# Substitutions in an antibody Fv designed against Roseobacter ester cyclase

The target, ester cyclase from Roseobacter (possibly a single domain of it): MTSKNDTLRNWYATVWEAGELDEIPRFFVNQGGNSYSGGYALLPDFATATGELKEWLTILSTFVTGIRVNILHTIEEGDWISAMMEITCQRCDTGDHVTAYQQVSMRIVGGKIAESYPVFDFIRFFEQLGQLPPDTHALLLTGACLK

The starting Fv, numbered sequentially along each chain: VH: EVQLVESGGGLIQPGGSLRLSCAASGLTIRKNFMSWVRQAPGKGLEWVSVIYIKGNTNYADSVKGRFTISRDNSKNTLYLQMNSLRAEDTAVYYCARGNGYLDSWGQGTLVTVSS VL: DIQMTQSPSSLSASVGDRVTITCQASQDISGYLNWYQQKPGKAPKLLIYDASRLQTGVPSRFSGSGSGTDFTFTISSLQPEDIATYYCQQGDSNPLTFGQGTRLEIK

Here is the predicted structure of the unmutated complex.
């Protein structure tokens, strides 16, 4: 019997670490119009979600590689599991290490993801990629705008 | 599975030039970080150079300006062009997949620089 | 450059013993510390990457731990085929640097 924790860990290990993108549909329930709020999509519409996620992960692999997910802790309540994780990778152009943090809450039923709500630190991620200036988050907190 | 095969080592006089090759199978050179690491006889390991996935390169200070890492994607082959060779360049040269950590290694090719 | 110091330089142990090798970095390298095995006349082989992750196909008797500057490599029950020199290596920044090696012998 697959626990919620096992499903969550297998999800990141198979798709994000190993890059087995054709396995994405196997992790999700077959149906469900579940809302997605914030972060990048783990959508309830498997045809839309699996296609969009696969395309996005393919694009991501053009500028980062070696994604590793370190799950720091989990909290479970009913059908839900929440996890804090450290995500590391390397820039394809410099080999520099990139570290960003993610929170996710998932509703998992029968060992499959029914809904997922990730919140990922995109600003710190893109700062390290050189796509945003250093310390962008601090600048924005003063009320300044990027040009 | 993954195999890396170095060639091009040999005996050369100081000041000479040599080009090492690393033929890859079971991986695509263009899609990987690829590195050269050397080991002088009876000594430890020393990183030499890396070519990143995007084609940028980096070198150890001891070889910078003398060695050039490159690749030929149509032949799936990594190269190390070594110029102005010195006695201290004498080593077994390994090609390896990776940056940060090196998860596949060839068996190495010996380069000896002496009069 | 980040200097890597291994201890001990050599050791002798019996089959079945627990073997521990330590590695110290001259500055914080987070968890980007790797362990390699090199048998005489052979290329190095990656055993442990990123401090504690076991490479595919490596026996579970091998393990690693640590973060920051201090790292430990362990063989839980030494086997005859484990005769080798073991190297730590930091993967945090270029130039990648290796420890001086630990030569392991079986009594």
């Amino acid at each position: 019997m697959t626990s919620k924790n096992d499903t969550l860990r297998n999800w990141y290990a198979t798709v994000w670490e190993a890059g087995e993108l054709d396995e994405i549909p196997r992790f999700f329930v077959n149906q469900g119009g579940n809302s997605y709020s914030g972060g990048y999509a783990l959508l309830p519409d498997f045809a839309t979600a699996t296609g969009e996620l696969k395309e996005w992960l393919t694009i991501l692999s053009t500028f980062v590689t070696g994604i590793r997910v370190n799950i720091l802790h989990t909290i479970e309540e009913g059908d839900w599991i929440s996890a804090m994780m450290e995500i590391t990778c390397q820039r394809c152009d410099t080999g520099d290490h990139v570290t960003a943090y993610q929170q996710v809450s998932m509703r998992i039923v029968g060992g499959k993801i029914a809904e997922s709500y990730p919140v990922f630190d995109f600003i710190r991620f893109f700062e390290q990629l050189g796509q945003l200036p250093p310390d962008t988050h601090a600048l924005l907190l003063t009320g300044a705008c990027l040009k | 599975e993954v195999q890396l095969v170095e060639s091009g080592g040999g005996l050369i006089q100081p000041g000479g030039s040599l080009r090492l090759s690393c033929a890859a199978s079971g991986l695509t050179i263009r899609k990987n970080f690829m590195s050269w690491v050397r080991q002088a006889p009876g000594k430890g390991l020393e990183w030499v150079s890396v070519i990143y996935i995007k084609g940028n390169t980096n070198y150890a200070d001891s070889v910078k300006g003398r060695f050039t890492i490159s690749r030929d994607n149509s032949k799936n082959t990594l190269y190390l062009q070594m110029n102005s060779l010195r006695a201290e360049d004498t080593a077994v040269y390994y090609c390896a997949r990776g940056n940060g950590y090196l998860d596949s290694w060839g068996q190495g090719t010996l380069v000896t620089v002496s009069s | 450059d980040i200097q890597m110091t291994q201890s001990p330089s050599s050791l002798s142990a019996s089959v079945g013993d627990r073997v521990t090798i330590t590695c110290q970095a001259s500055q914080d390298i987070s968890g980007y510390l790797n362990w390699y095995q090199q048998k005489p006349g052979k290329a190095p082989k990656l055993l442990i990457y990123d401090a504690s992750r076991l490479q595919t196909g490596v026996p579970s008797r091998f393990s690693g731990s640590g973060s920051g500057t201090d790292f430990t490599f362990t063989i839980s029950s030494l086997q005859p085929e484990d005769i080798a020199t073991y190297y730590c290596q930091q993967g945090d920044s270029n130039p990648l640097t290796f420890g001086q090696g630990t030569r392991l012998e079986i009594k």

All structures and binding outcomes described here are computational predictions, and none has been measured.

## Heavy-chain F33H with light-chain G31K

The variant combining heavy-chain F33H and light-chain G31K ranks better than the starting design. In CDR-H1, F33 lies against target T65, Q90, C92 and G95. Histidine keeps a flat ring against T65 and C92, and its ring nitrogens allow something phenylalanine cannot provide, a hydrogen bond to the backbone of target R91. In CDR-L1, G31 has no persistent contact, whereas lysine reaches target E86 and forms a salt bridge.

Elsewhere, heavy-chain N99 gains hydrogen bonds to target Q90, while light-chain R53 loses its contacts with target R68 and V69. Both substitutions add plausible polar interactions, but their contributions cannot be separated. They are carried forward together as the parent sequence, the best design so far.

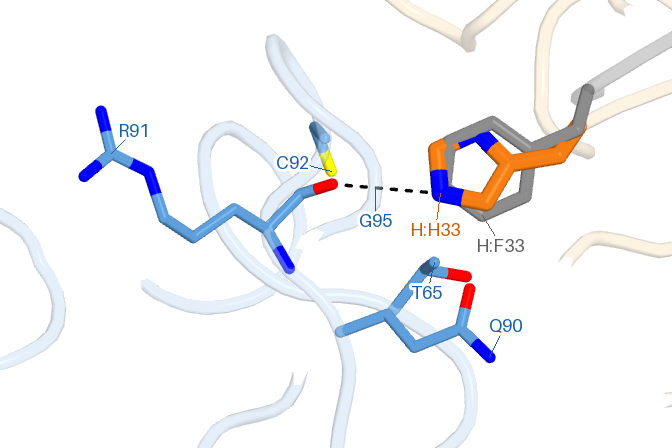
Heavy-chain F33H beside target T65, Q90, R91, C92 and G95, with the old side chain in gray, the new one in orange and target residues in blue. Throughout, dashed lines are the polar contacts of just the one model drawn; the text goes by what most predictions agree on, which may be fewer bonds.

## Heavy-chain Y52W with light-chain D50R

Heavy-chain Y52W with light-chain D50R scores far below the parent sequence. Y52, in CDR-H2, covers target D93, T94 and G95 and hydrogen-bonds to the T94 backbone. D50, in CDR-L2, has no stable target contact.

The variant cannot be placed reliably on the target, so its new contacts are unknown. Tryptophan may be too bulky for this surface, or the charge reversal may be unwelcome in a loop near target R68. Neither substitution is kept.

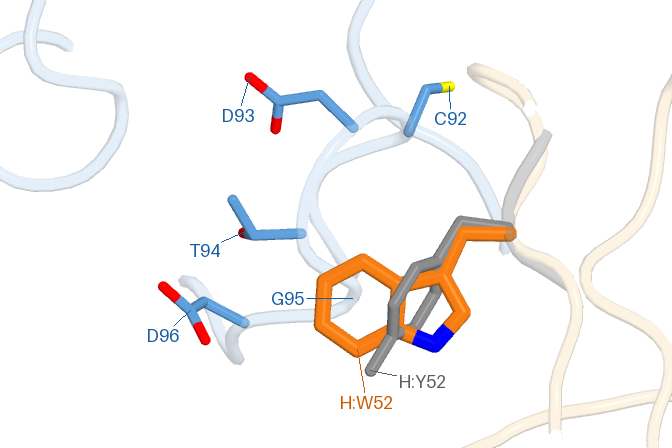
Heavy-chain Y52W, laid onto the parent's pose, with target C92, D93, T94, G95 and D96.

## Heavy-chain N99G with light-chain Y32F

For heavy-chain N99G with light-chain Y32F, the predicted effect is strongly negative. N99, in CDR-H3, hydrogen-bonds to target Q90 through both its side chain and its backbone, and also to the backbone of target G95. Y32, in CDR-L1, rests against target H97.

Glycine removes the amide and makes the loop more flexible, while phenylalanine keeps the ring but lacks the hydroxyl. No dependable binding geometry emerges. Losing the amide is a plausible cause, although the tyrosine hydroxyl could matter too. The parent sequence stands.

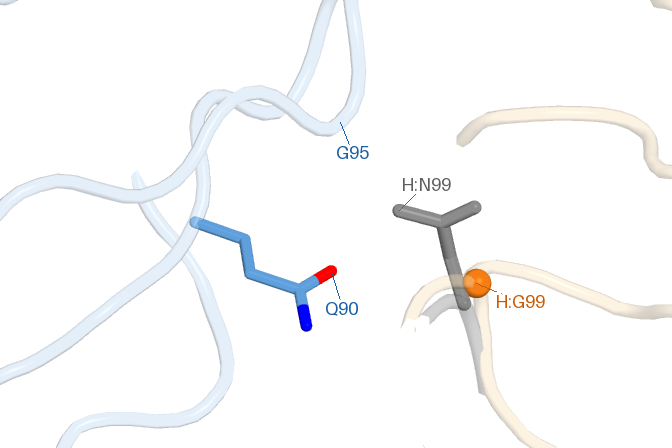
Heavy-chain N99G, superimposed on the parent's pose, with target Q90 and G95.

## Heavy-chain N99D with light-chain D92S

Heavy-chain N99D with light-chain D92S is strongly disfavored by the calculation. Aspartate has nearly the shape of asparagine, but it is charged and its side chain cannot donate a hydrogen bond, as would be needed to pair with a backbone carbonyl such as that of target G95. D92, in CDR-L3, only grazes target H97.

The modelled complex is too uncertain to show new contacts, and the pair is dropped. Both replacements of heavy-chain N99 are consistent with a need for its neutral amide, but each comes with a second substitution that could be responsible.

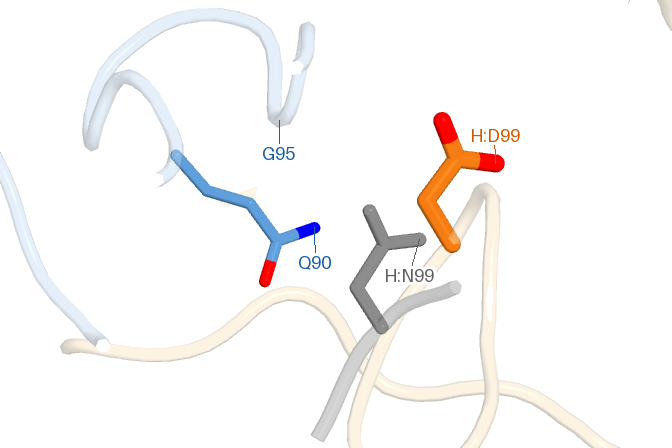
Heavy-chain N99D with target Q90 and G95.

## Light-chain Y32R

With light-chain Y32R alone, predicted binding is greatly reduced. Tyrosine offers target H97 a broad, rigid face, whereas arginine offers a flexible chain with a positive charge. The variant has no well-defined position on the target, which suggests that a long polar side chain cannot stand in for tyrosine here. Y32 is retained.

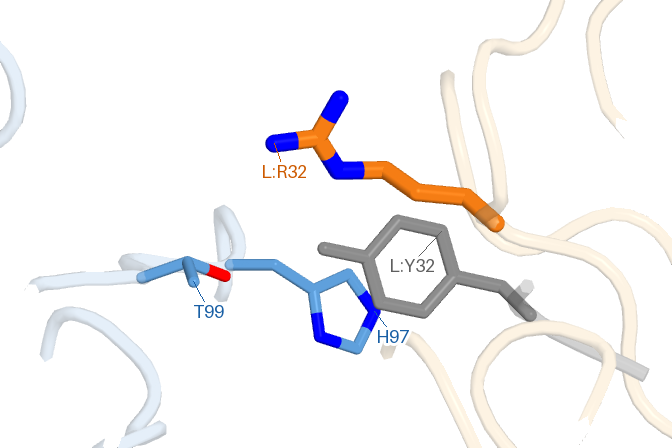
Light-chain Y32R with target H97 and T99.

## Heavy-chain Y52L/I53K

The heavy-chain variant Y52L/I53K ranks far worse than the parent sequence. These neighbors in CDR-H2 meet adjoining parts of the target: Y52 covers D93 to G95, while I53 sits against T65 and C92 and forms a backbone-to-backbone hydrogen bond with C92.

Leucine replaces a flat ring with a shorter, branched group, and lysine brings charge to a site occupied by hydrocarbon. Either could disturb the fit, and the prediction gives no trustworthy arrangement from which to tell them apart. Both are discarded.

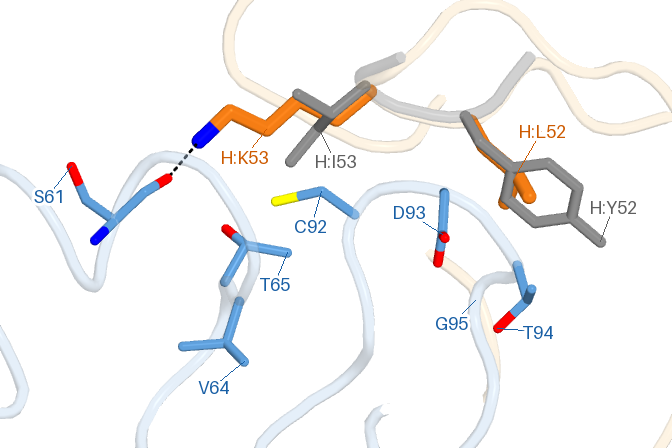
Heavy-chain Y52L/I53K with target S61, V64, T65, C92, D93, T94 and G95.

## Light-chain Y32L

Light-chain Y32L has a large negative predicted effect. Leucine is hydrophobic but has neither the ring that meets target H97 nor a hydroxyl, and the variant finds no convincing binding mode. Taken with the arginine result, this suggests that the site depends on tyrosine's shape, its hydroxyl or both. The parent sequence is unchanged.

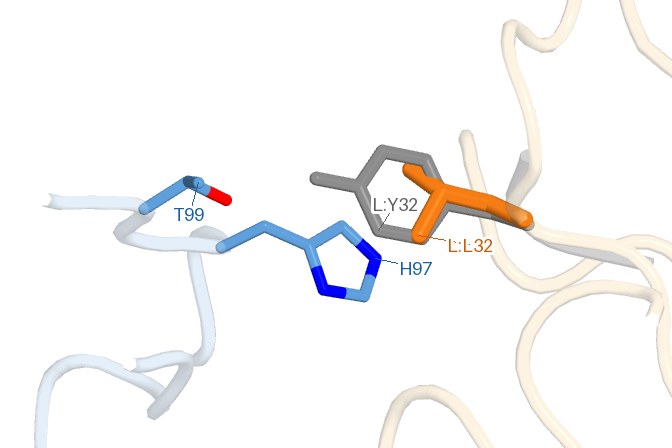
Light-chain Y32L, overlaid on the parent's pose, with target H97 and T99.

## Light-chain Y32V/Y49S

The calculation strongly disfavors light-chain Y32V/Y49S. Y32 contacts target H97, and Y49, a framework residue just before CDR-L2, lies against target R68. Aromatic rings make good partners for histidine and arginine, and both replacements are much smaller.

The placement of the Fv becomes uncertain, and the variant is set aside. Since other substitutions at position 32 are very costly on their own, this result says little about Y49 itself.

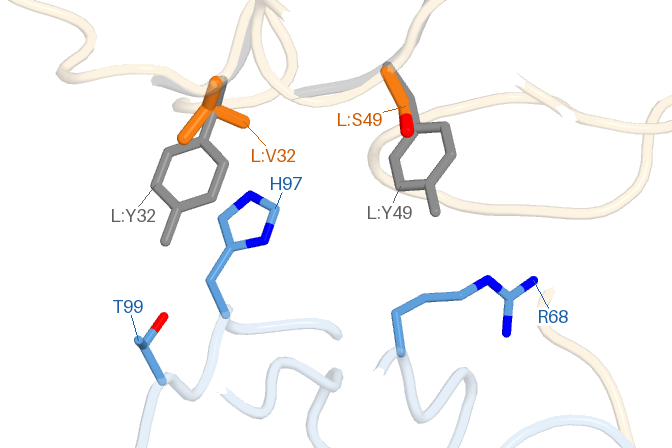
Light-chain Y32V/Y49S, laid onto the parent's pose, with target R68, H97 and T99.

## Light-chain D92P

Light-chain D92P scores far below the parent sequence. D92 makes only glancing contact with target H97, which does not explain a loss this large, and the variant yields no reliable complex to inspect.

Its neighbor, light-chain G91, hydrogen-bonds to H97 through the backbone. Proline restricts backbone geometry and may distort this part of CDR-L3. Alternatively, aspartate itself may support the loop, since the variant containing D92S also ranks far worse. D92 stays.

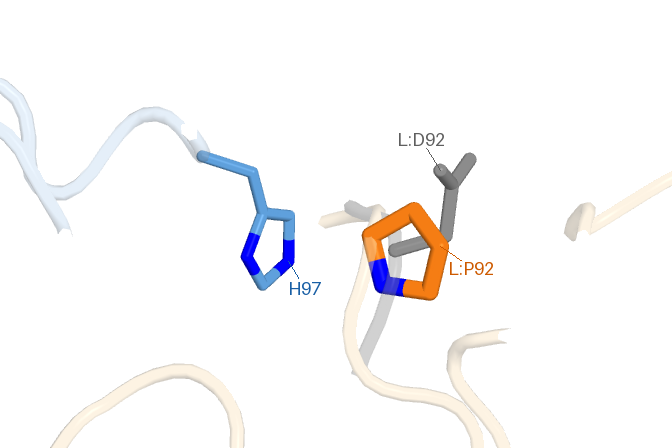
Light-chain D92P, superimposed on the parent's pose, with target H97.

## Heavy-chain Y52F

Predicted binding is improved by heavy-chain Y52F. Phenylalanine preserves the contact with target D93, T94 and G95 and gives up the hydrogen bond to the T94 backbone.

That bond appears dispensable. A hydroxyl must shed water to enter an interface, and its new bond may not repay the cost, although the contacts alone do not explain the gain. Y52F joins the parent sequence.

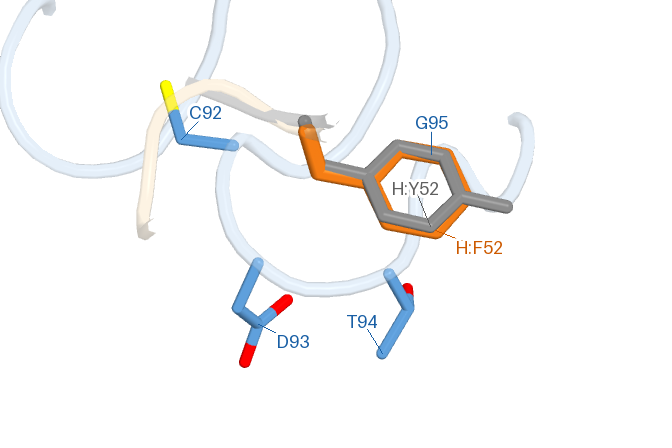
Heavy-chain Y52F with target C92, D93, T94 and G95.

## Heavy-chain Y101P

The predicted effect of heavy-chain Y101P is positive. This CDR-H3 tyrosine hydrogen-bonds to target R68 in the starting design but only brushes it in the current parent sequence. Proline makes no lasting target contact.

The interface changes elsewhere. Light-chain R53 gains a salt bridge with target E17 and settles against target R68, despite their like charges, while light-chain Y32 loses a hydrogen bond it makes to target T99 in the parent. The benefit is probably indirect: proline may stiffen CDR-H3, or removing the large ring may let the light chain sit differently. Y101P is carried forward.

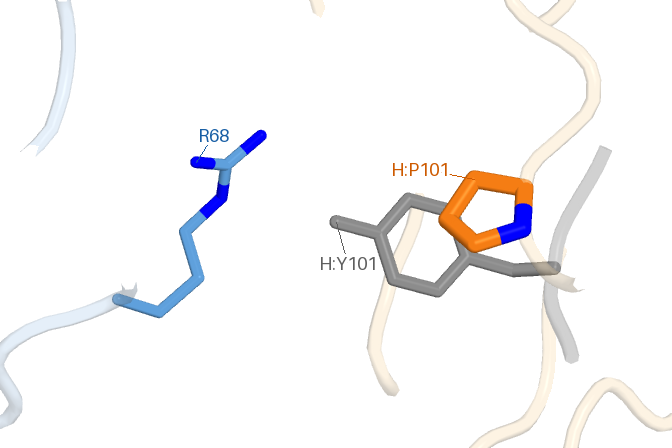
Heavy-chain Y101P with target R68.

## Heavy-chain R30S

Heavy-chain R30S leaves predicted binding essentially unchanged. Neither arginine nor serine at this CDR-H1 position keeps a contact with the target, which probably explains why the loss of length and charge matters so little. The parent sequence keeps R30.

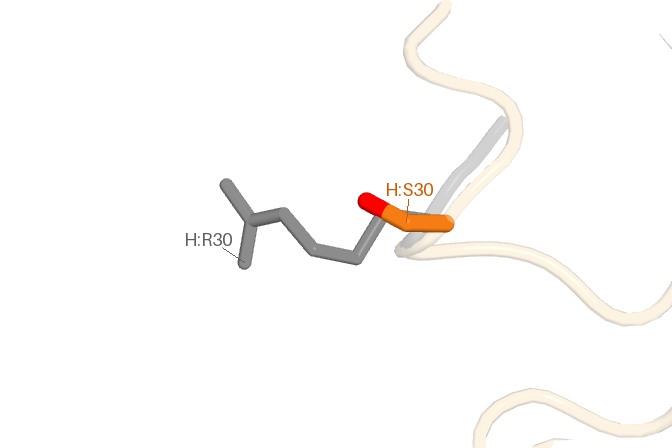
Heavy-chain R30S, with no target residue close enough to be drawn.

## Heavy-chain F52M

Heavy-chain F52M ranks about level with the parent sequence. Methionine covers the same target residues, D93, T94 and G95, while heavy-chain N99 loses its side-chain hydrogen bond to target Q90.

An aromatic ring therefore seems unnecessary here, as a flexible nonpolar chain can fit the same surface. The tryptophan and leucine variants may have had unsuitable shapes, or may have suffered from their accompanying substitutions. With no gain from methionine, F52 remains.

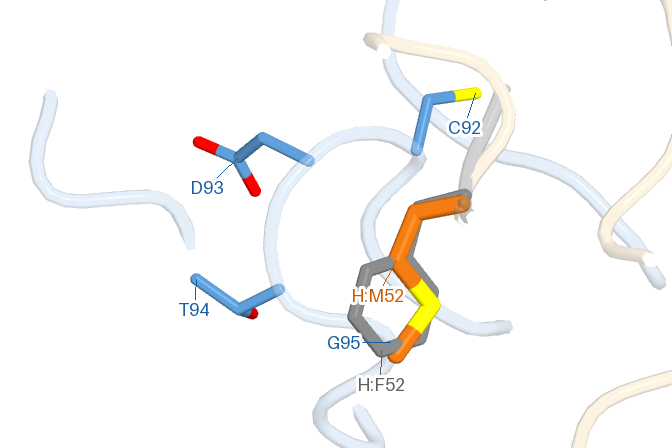
Heavy-chain F52M with target C92, D93, T94 and G95.

## Heavy-chain N56G

The predicted effect of heavy-chain N56G is neutral. N56, in CDR-H2, touches target D93, and glycine loses that contact. It evidently contributes little, perhaps because heavy-chain F52 and K54 also meet D93 in the parent. The substitution is not adopted.

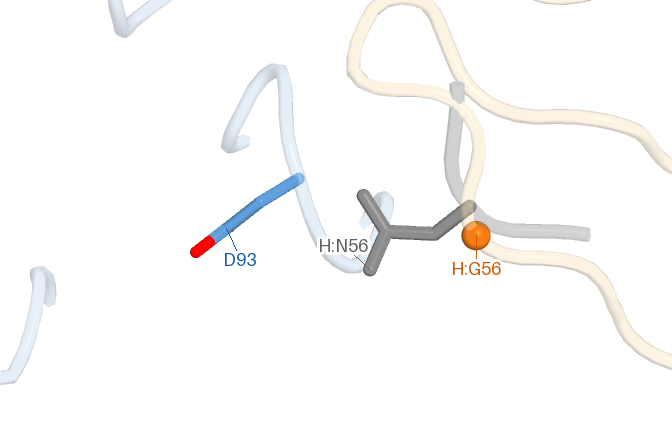
Heavy-chain N56G with target D93.

## Light-chain S52N

Light-chain S52N scores about the same as the parent sequence. It exchanges one small polar residue for another in CDR-L2, and neither engages the target consistently, even though the adjacent R53 does. S52 is kept.

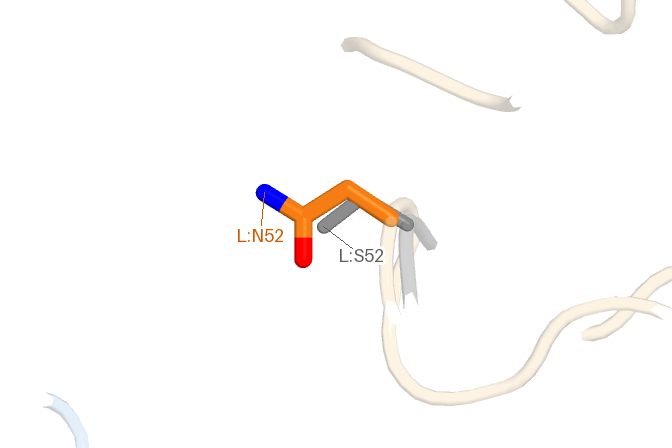
Light-chain S52N, with no target residue near enough to be shown.

## The resulting design

The best design carries heavy-chain F33H/Y52F/Y101P and light-chain G31K. It ranks far better than the starting design, and its interface is predicted with confidence.

Its sequence: VH: EVQLVESGGGLIQPGGSLRLSCAASGLTIRKNHMSWVRQAPGKGLEWVSVIFIKGNTNYADSVKGRFTISRDNSKNTLYLQMNSLRAEDTAVYYCARGNGPLDSWGQGTLVTVSS VL: DIQMTQSPSSLSASVGDRVTITCQASQDISKYLNWYQQKPGKAPKLLIYDASRLQTGVPSRFSGSGSGTDFTFTISSLQPEDIATYYCQQGDSNPLTFGQGTRLEIK

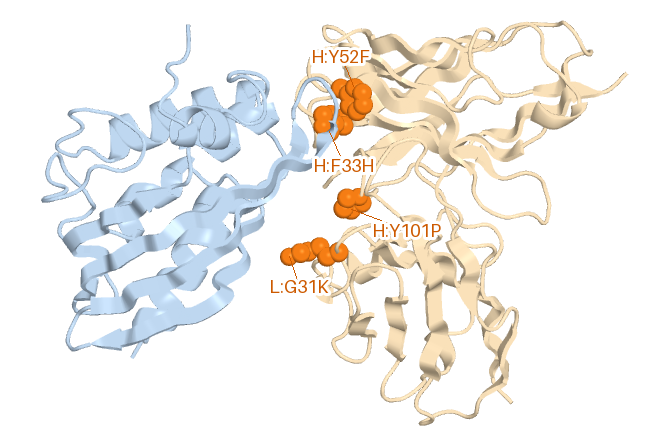
The whole final complex, with the target in pale blue, the binder in pale orange and the side chains that differ from the start as orange spheres.

## What the predictions favor against this target

The heavy chain recognizes the target's Q90 to G95 segment and nearby T65. The predictions favor a nonpolar side chain at heavy-chain position 52, with phenylalanine or methionine covering target D93 to G95. Heavy-chain I53 and K54 hold target C92 through their backbones, with I53 adding nonpolar contact and K54 bonding to the backbone of target T62. Hydrogen-bonding side chains suit target Q90 and R91: in the final model, heavy-chain H33 bonds to both and N99 to Q90. The evidence for these two residues comes only from paired substitutions.

On the light chain, the clearest predicted preference is for Y32 against target H97, alongside the backbone bond from G91. Basic side chains complement the target's glutamates, K31 pairing with E86 and R53 with E17, while Y49 lies against target R68. None of these last three is tested alone. Away from direct contact, proline is favored over tyrosine at heavy-chain position 101.

The calculations argue against replacing light-chain Y32 or placing proline at light-chain position 92. With less certainty, they also discourage removing the amide of heavy-chain N99, introducing charge at heavy-chain position 53, or reversing it at light-chain position 50. Heavy-chain positions 30 and 56 and light-chain position 52 tolerate the substitutions tried, with no predicted gain.